The target was a DUF35 domain-containing protein from Oscillospiraceae.

Target sequence: MESKKRVAVGEGLLTGPLEQFEEVRLVGTRCHDCGEVMFGTYHSCANCASEEVEQIPLSREGTLWSYTIINHCPPEPYKGPKNPFIPFGEGLVEVPEGVRVVSILDCPLEEIKIGMKLELEPYVLYENEAGEEVVAWKFKAK

Starting minibinder sequence: GLFFEFELFSSDIDPDDDEEILRLGRELMREIFRLLGIDIDPEEFEVVYEVDDDGFIYFYFYLR

The predicted pose of the binder on its target:
Amino acid sequence: MESKKRVAVGEGLLTGPLEQFEEVRLVGTRCHDCGEVMFGTYHSCANCASEEVEQIPLSREGTLWSYTIINHCPPEPYKGPKNPFIPFGEGLVEVPEGVRVVSILDCPLEEIKIGMKLELEPYVLYENEAGEEVVAWKFKAK
Amino acid sequence: GLFFEFELFSSDIDPDDDEEILRLGRELMREIFRLLGIDIDPEEFEVVYEVDDDGFIYFYFYLR
């Protein structure tokens, strides 16, 4: 039985190994000169241009800062349910490190509330043409 | 088209800087679609925004 290779949905966004979802974290970049934290991997600070930056694993827990409900089926190649389409929440999740991250919300629509506590949930979004499992994330209600 | 509304608060963005707000809106849209498995060309959609009295920016995205 062969294990499929896993890749992140975006380069430098997730820590590895992607085979162990309970250990996966979102990646932030912290600037040591200005204190800015950015989501993802950067080699210099987007705020002050300093190269004194450090990649850090972001907290798996956050709070919902803002959200929207996607009520219409996205265009192809949308990877979620579409026959029938199931509306879902997507929002900005603020983590303690001081950055807001876009995420799908794994939460019943009627329970979504700004300020609610959320936990990171990595998952396989789709299999790409190379046969690799593409890993993305949601935040689920705690 | 597809319609989204996001509330984005930034005390560091000039609410009169239309070009920068639209840049951020297009980047936000790209991030949204990435998590849906969609690599959409920003030129295939329209970004509209509003800024309220408290400085919150609301983005509206339409797929052409």
């Amino acid at each position: 039985m062969e294990s499929k290779k896993r890749v992140a949905v975006g380069e430098g966004l997730l820590t590895g190994p992607l085979e162990q979802f309970e250990e996966v974290r979102l990646v932030g970049t912290r600037c040591h000169d200005c204190g800015e934290v950015m989501f993802g991997t950067y080699h210099s600070c987007a705020n002050c241009a300093s190269e004194e930056v450090e990649q850090i694993p972001l907290s798996r827990e956050g709070t919902l800062w803002s959200y929207t409900i996607i009520n219409h089926c996205p265009p192809e190649p949308y990877k979620g349910p579409k026959n029938p389409f199931i509306p879902f929440g997507e929002g900005l999740v603020e983590v303690p490190e001081g950055v807001r991250v876009v995420s799908i919300l794994d939460c019943p629509l009627e329970e979504i509330k700004i300020g609610m506590k959320l936990e990171l949930e990595p998952y396989v979004l789709y299999e790409n043409e190379a046969g690799e499992e593409v890993v993305a994330w949601k935040f689920k209600a705690k | 088209g597809l319609f989204f509304e996001f509330e984005l608060f930034s005390s560091d963005i000039d609410p009169d800087d239309d070009e920068e707000i639209l840049r951020l809106g297009r980047e936000l849209m790209r991030e949204i679609f990435r998590l849906l498995g969609i690599d959409i060309d920003p030129e295939e959609f329209e970004v509209v925004y509003e800024v309220d009295d408290d400085g919150f920016i609301y983005f509206y995205f339409y797929l052409r």

All structures and binding effects described here were predicted by computation, not measured.

## Candidate 1: E31D + L36I

The prediction for E31D + L36I was that binding went down. In the binder's helix, Asp31 lay against target Val102, as Glu31 had. Ile36 kept the leucine's contacts with target Pro74, Tyr78 and Phe88 and its backbone hydrogen bond to Lys79, but no longer reached Ile104. In the binder's first strand, Phe6 lost target Gly91 and Leu92. Looser nonpolar packing may explain the decline, though neither mutation was tested alone.

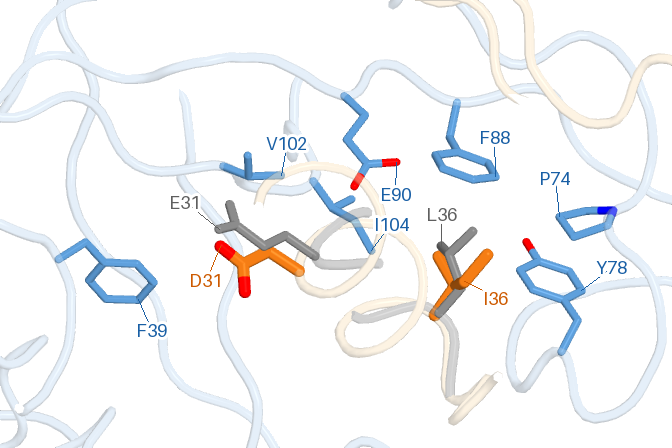
L36I and E31D near target Pro74, Phe88, Val102 and Ile104, with old side chains gray, new ones orange and target residues blue. Each close-up shows one of several predicted models, with close polar atoms joined by dashes; the description keeps to bonds found in a majority of the models.

## Candidate 2: L35R

With L35R, binding was expected to be severely compromised. Leu35 of the binder's helix had nestled against target Val102, Ser103, Ile104 and Trp137, whereas the arginine variant could not be placed reliably. This largely nonpolar patch probably offered a charged side chain little compensation for losing its surrounding water. The starting design remained the parent sequence.

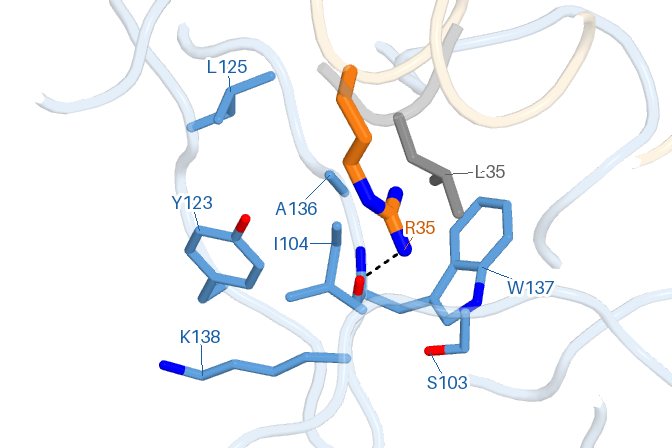
L35R with target Ser103, Ile104, Ala136 and Trp137.

## Candidate 3: L8F + E31Q + L35V

The L8F + E31Q + L35V change was predicted to help binding. In the binder's first strand, Leu8 had only grazed target Trp65 and Leu92, but the larger Phe8 packed against both. In the helix, Gln31 stayed on target Val102, while the smaller Val35 retained only Trp137. Binder Phe4, Phe6 and Leu28 gained target Thr68, Ser66 and Leu92, respectively. Fuller packing along the strand plausibly outweighed losses along the helix, although no single mutation could be credited. This candidate became the parent sequence.

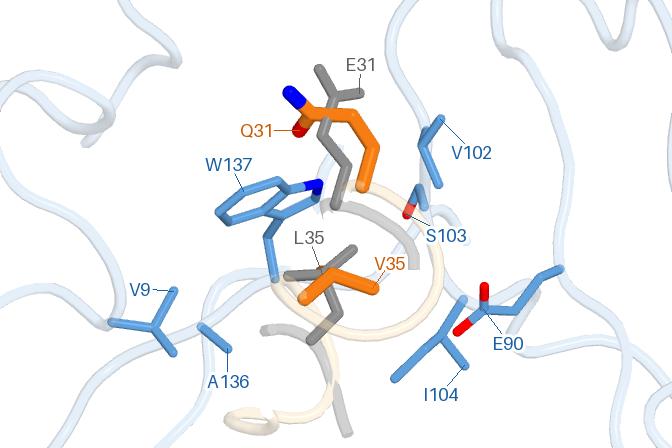
L35V and E31Q with target Val102, Ile104 and Trp137.

## Candidate 4: F6Y + L36F + I40L

Carrying F6Y + L36F + I40L, the binder was modelled to bind far worse than the parent sequence. Its Phe6 had covered target Ser66, Tyr67, Thr68, Gly91 and Leu92; Tyr6 instead lay against Thr68 and Ile70 and hydrogen-bonded to Glu90. Binder Phe36 traded target Ile104 for Tyr78, and loop residue 40 lost its faint contact with target Pro75. The binder shifted and its strand changed backbone partners, suggesting that the added bulk did not fit the original arrangement.

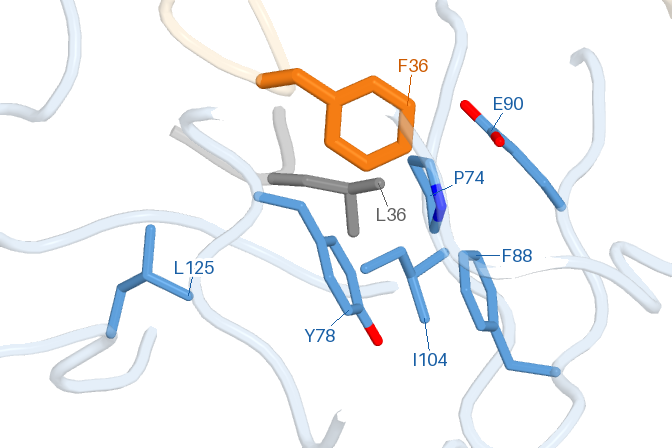
L36F among target Pro74, Tyr78, Phe88 and Ile104.

## Candidate 5: F6E

The F6E variant was compared with the parent sequence, and its predicted binding was judged far worse. The binder's strand gave up the ring's broad packing against target Thr68, Leu92 and their neighbours, and placed a carboxylate near target Glu90. Lost packing and charge repulsion probably both contributed.

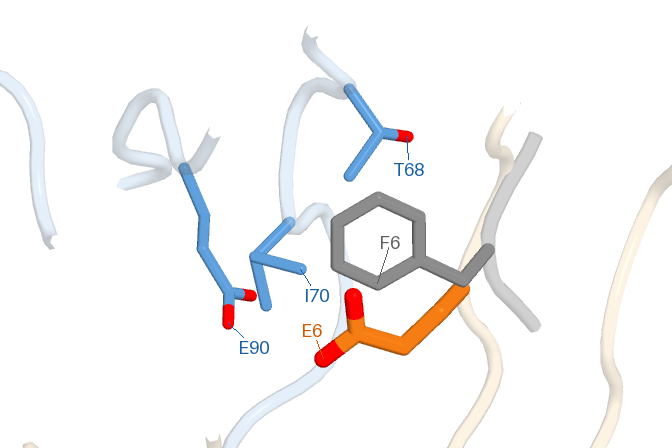
F6E near target Thr68, Ile70 and Glu90, with the old binder overlaid on the new pose.

## Candidate 6: L28M + F33Y

L28M + F33Y left the design a much weaker binder in the prediction. In its helix, Met28 only brushed target Leu92, against which Leu28 had packed, while Tyr33 kept the phenylalanine's contacts with target Pro74 and Pro75. Binder Phe4 and Phe6 lost target Thr68 and Ser66, respectively, though binder Asp12 gained a salt bridge to target Arg100. These modest changes did not readily explain so large a decline.

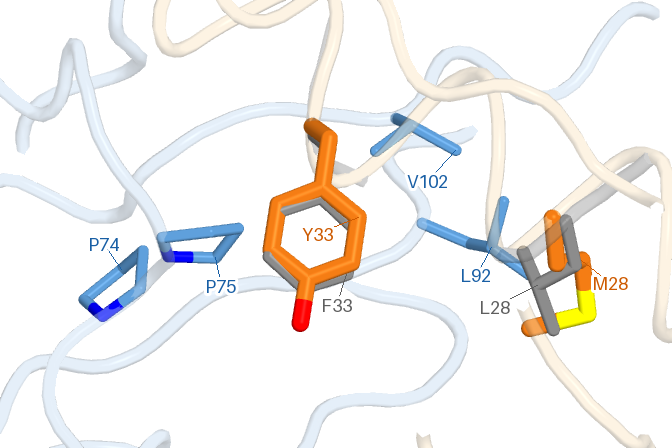
F33Y and L28M with target Pro74, Pro75, Leu92 and Val102.

## Candidate 7: F4L + I32F + V35L

For F4L + I32F + V35L, computed binding was down. In the binder's strand, Leu4 still met target Thr68 and Ile70. In its helix, Phe32 kept target Glu90 and Val102, and Leu35 recovered Val102, Ser103 and Ile104. The contacts did not account for the result: touching more of the target was no guarantee of improvement.

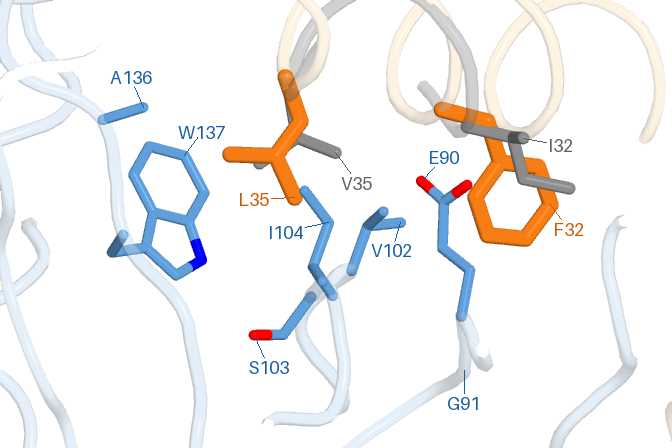
V35L and I32F with target Glu90, Val102, Ile104 and Trp137.

## Candidate 8: L36K

Once L36K was made, binding was expected to be badly impaired. Binder Leu36 had occupied a hydrophobic site formed by target Pro74, Phe88 and Ile104, but Lys36 found no lasting partner. The binder moved, and its Glu5 lost the backbone hydrogen bond to target Thr68. The cost of burying a charge likely dislodged this part of the helix, with consequences reaching the strand.

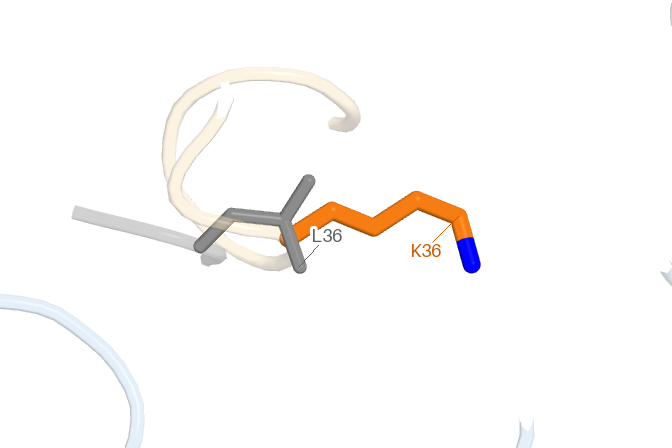
L36K, with the old binder overlaid on the new pose and no target residue near enough to draw.

## Candidate 9: E7R + I32L

The E7R + I32L change greatly hurt predicted binding. Binder Glu7 had made a backbone hydrogen bond to target Ser66; Arg7 bonded to Thr68 instead, replacing binder Glu5, while binder Phe9 took over Ser66. The strand had thus slipped by two residues. In the helix, Leu32 kept target Glu90 but lost Val102. The altered pairing may have been costly, but this candidate could not show which mutation caused it.

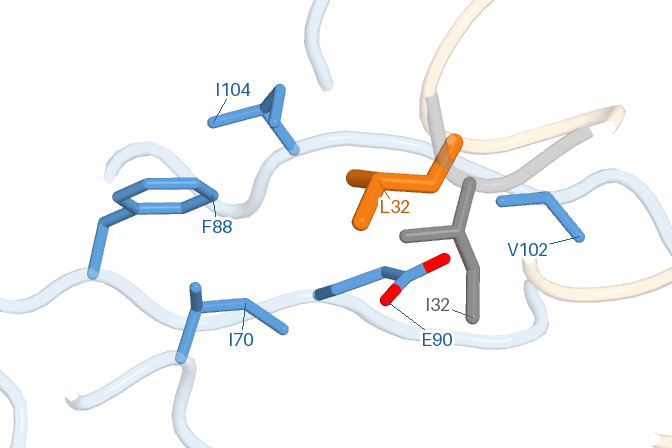
I32L with target Ile70, Glu90 and Val102.

## Candidate 10: I32E

Bearing I32E, the binder was predicted to bind far worse than the parent sequence. Its Ile32 had rested against target Glu90 and Val102, whereas Glu32 brought a negative charge up to that same glutamate. Binder Glu5 also lost its backbone bond to target Thr68. As with F6E, exchanging nonpolar packing for repulsion was the likely cause.

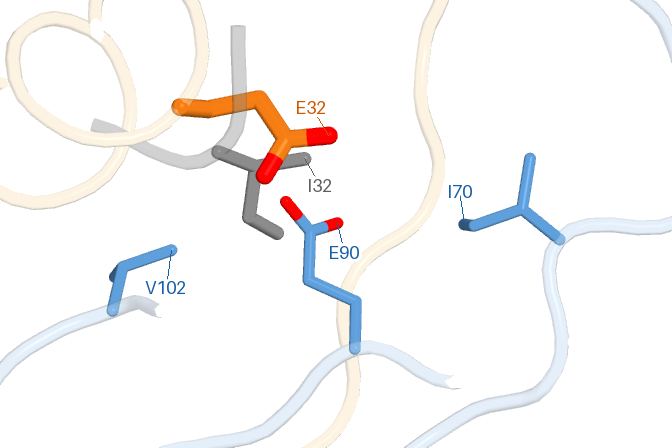
I32E beside target Ile70, Glu90 and Val102.

## Candidate 11: F4L + L36I + L63M

Set against the parent sequence, the F4L + L36I + L63M variant was judged about equivalent in predicted binding. Binder Leu4 preserved contact with target Thr68 and Ile70. Binder Ile36 held target Pro74, Phe88 and, unlike in candidate 1, Ile104, and added Tyr78. Met63, in the binder's third strand, let go of target Pro75. These conservative hydrophobic exchanges appeared tolerable together, but were not carried forward.

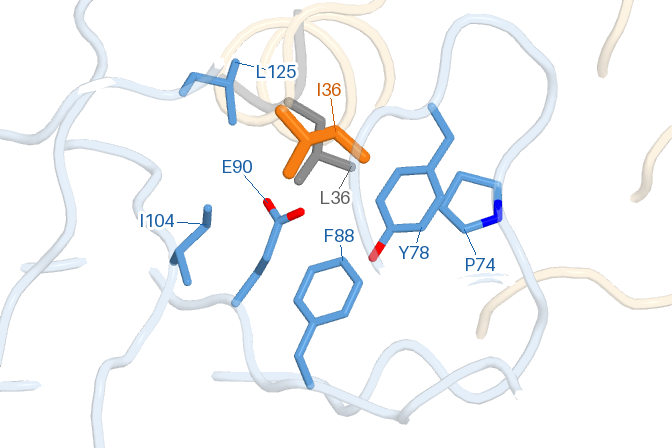
L36I among target Pro74, Tyr78, Phe88 and Ile104.

## Candidate 12: I32F + R34E

I32F + R34E made the design a stronger predicted binder. Both helix positions kept their partners, Phe32 lying on target Glu90 and Val102, and Glu34 on target Leu13. The ring may have filled its space more fully, but I32F had also been part of the unfavorable candidate 7, so any benefit depended on context or came from the charge reversal at position 34. The contacts did not settle the matter. This candidate became the parent sequence.

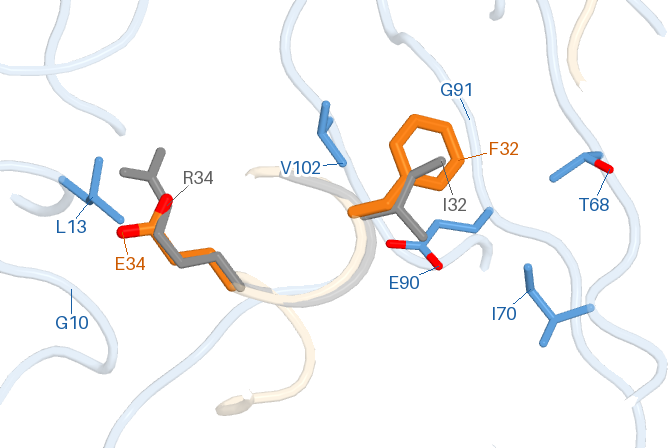
I32F and R34E with target Leu13, Glu90 and Val102.

## Candidate 13: F9L + A36 in place of Leu36

The prediction for F9L + L36A was that binding fell sharply. Phe9, in a binder loop, had made a backbone hydrogen bond to target Arg100, and binder Leu36 had packed against target Pro74, Phe88 and Ile104. No dependable arrangement emerged for the variant. Alanine was probably too small for the hydrophobic site, although F9L may have contributed.

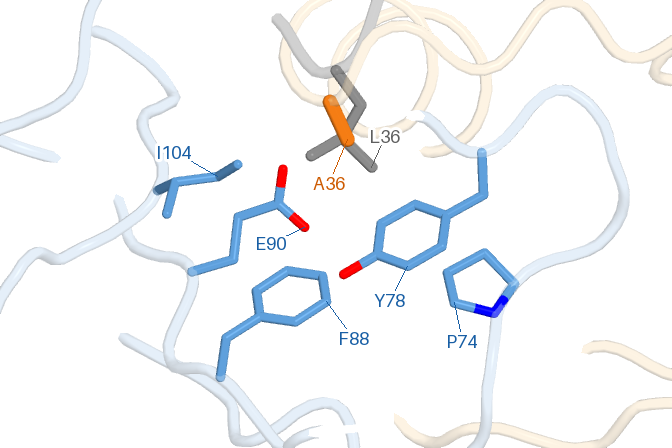
L36A with target Pro74, Phe88 and Ile104.

## Candidate 14: M29L

With M29L, binding was expected to be compromised. Neither side chain at this helix position made persistent contact with the target. Nevertheless, the binder shifted: its Phe3 left target Cys73 and Pro74, and its Phe4 moved from target Thr68 to Pro74 and Pro75. The branched leucine may have altered packing within the binder, and hence how the strand was presented.

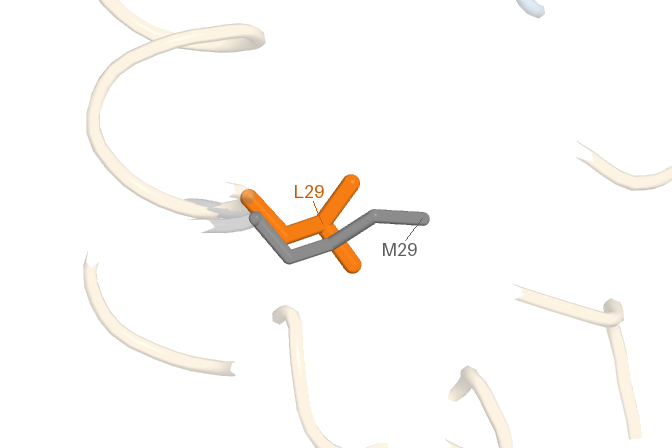
M29L, with no target residue near enough to draw.

## Candidate 15: F3V + E7R

The F3V + E7R change was computed to hurt binding. In the binder's first strand, Phe3 had spread over target Ile70, His72, Cys73 and Pro74, none of which the short Val3 held. Arg7 preserved the backbone bond to target Ser66, so the missing ring was the likelier cause.

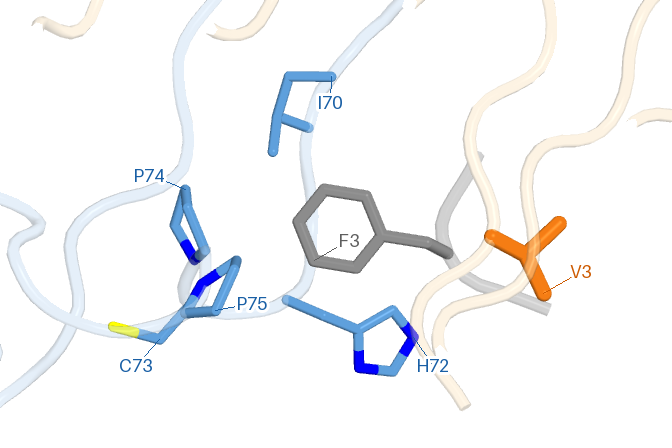
F3V with target Ile70, His72, Cys73 and Pro74.

## Candidate 16: F32K + I38Y

Carrying F32K + I38Y, the binder was modelled to bind worse than the parent sequence. Its Lys32 formed a salt bridge with target Glu90 but lost Val102. In the loop after the helix, Tyr38 kept target Pro77 and gave up Tyr78, while contacting Pro75 and hydrogen-bonding to its backbone. The binder also shifted. The new polar interactions apparently did not repay the disturbed packing.

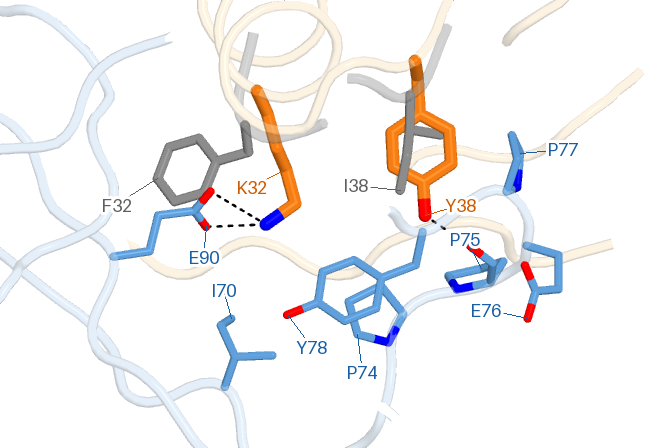
I38Y and F32K with target Pro75, Pro77, Tyr78 and Glu90.

## Candidate 17: F6E + E7R + I40L

The F6E + E7R + I40L variant was judged worse than the parent sequence in predicted binding. Binder Glu6 made a backbone hydrogen bond to target Thr68 but lacked the phenylalanine's packing. Binder Arg7 exchanged the backbone bond to target Ser66 for contact with Thr68 and a salt bridge to Glu90. Binder Leu40, like the isoleucine, merely skimmed target Pro75. In light of candidate 5, removing Phe6 was probably the main liability.

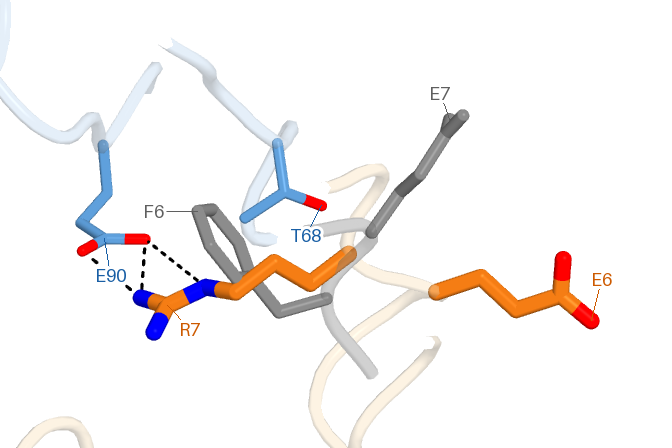
F6E and E7R near target Thr68 and Glu90, with the old binder overlaid on the new pose.

## Candidate 18: E7R

E7R left the design a stronger binder in the prediction. Binder Arg7 made the same backbone hydrogen bond to target Ser66 as Glu7, so direct contacts offered no explanation. Reducing the acidic binder's negative charge may have eased its approach to a surface bearing target Glu90. The declines in candidates 9, 15 and 17 therefore probably arose from the accompanying mutations or their combination with Arg7. E7R was retained.

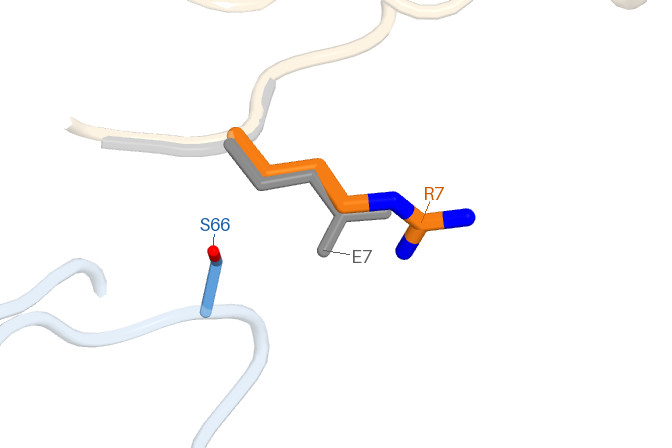
E7R beside target Ser66.

## The final design and what the target favored

Candidate 18 was the best design overall. It carried E7R + L8F + E31Q + I32F + R34E + L35V and was predicted to bind far better than the starting design, with a confidently modelled interface.

Final sequence: GLFFEFRFFSSDIDPDDDEEILRLGRELMRQFFEVLGIDIDPEEFEVVYEVDDDGFIYFYFYLR

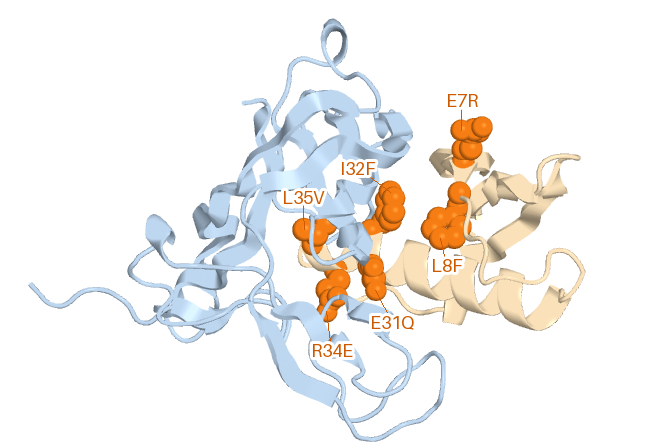
The final complex, with the target pale blue, the binder pale orange and side chains that differ from the start as orange spheres.

The predictions favored a binder strand and adjoining loop whose backbone at positions 5, 7 and 9 bonded to target Thr68, Ser66 and Arg100, respectively, with arginine preferred to glutamate at position 7. Aromatic binder side chains flanked this pairing: Phe3 on the target's His72 to Pro74 loop, Phe6 on Thr68 and Leu92, and Phe8 on Trp65 and Leu92. Position 4 supplied hydrophobic contact with target Ile70.

Along the binder's helix, they favored nonpolar packing: Leu28 on target Leu92, Phe32 on Glu90 and Val102, Phe33 on Pro75, and Val35 on Trp137. Position 36 suited a medium-sized aliphatic side chain reaching target Pro74, Phe88 and Ile104, while binder Ile38 covered target Pro77 and Tyr78.

The predictions disfavored acidic residues at binder positions 6 and 32, near target Glu90, and basic residues at the hydrophobic positions 35 and 36. Candidates that shrank position 3 or 36, replaced Met29 or displaced the strand also fared worse, even when they gained a hydrogen bond or salt bridge.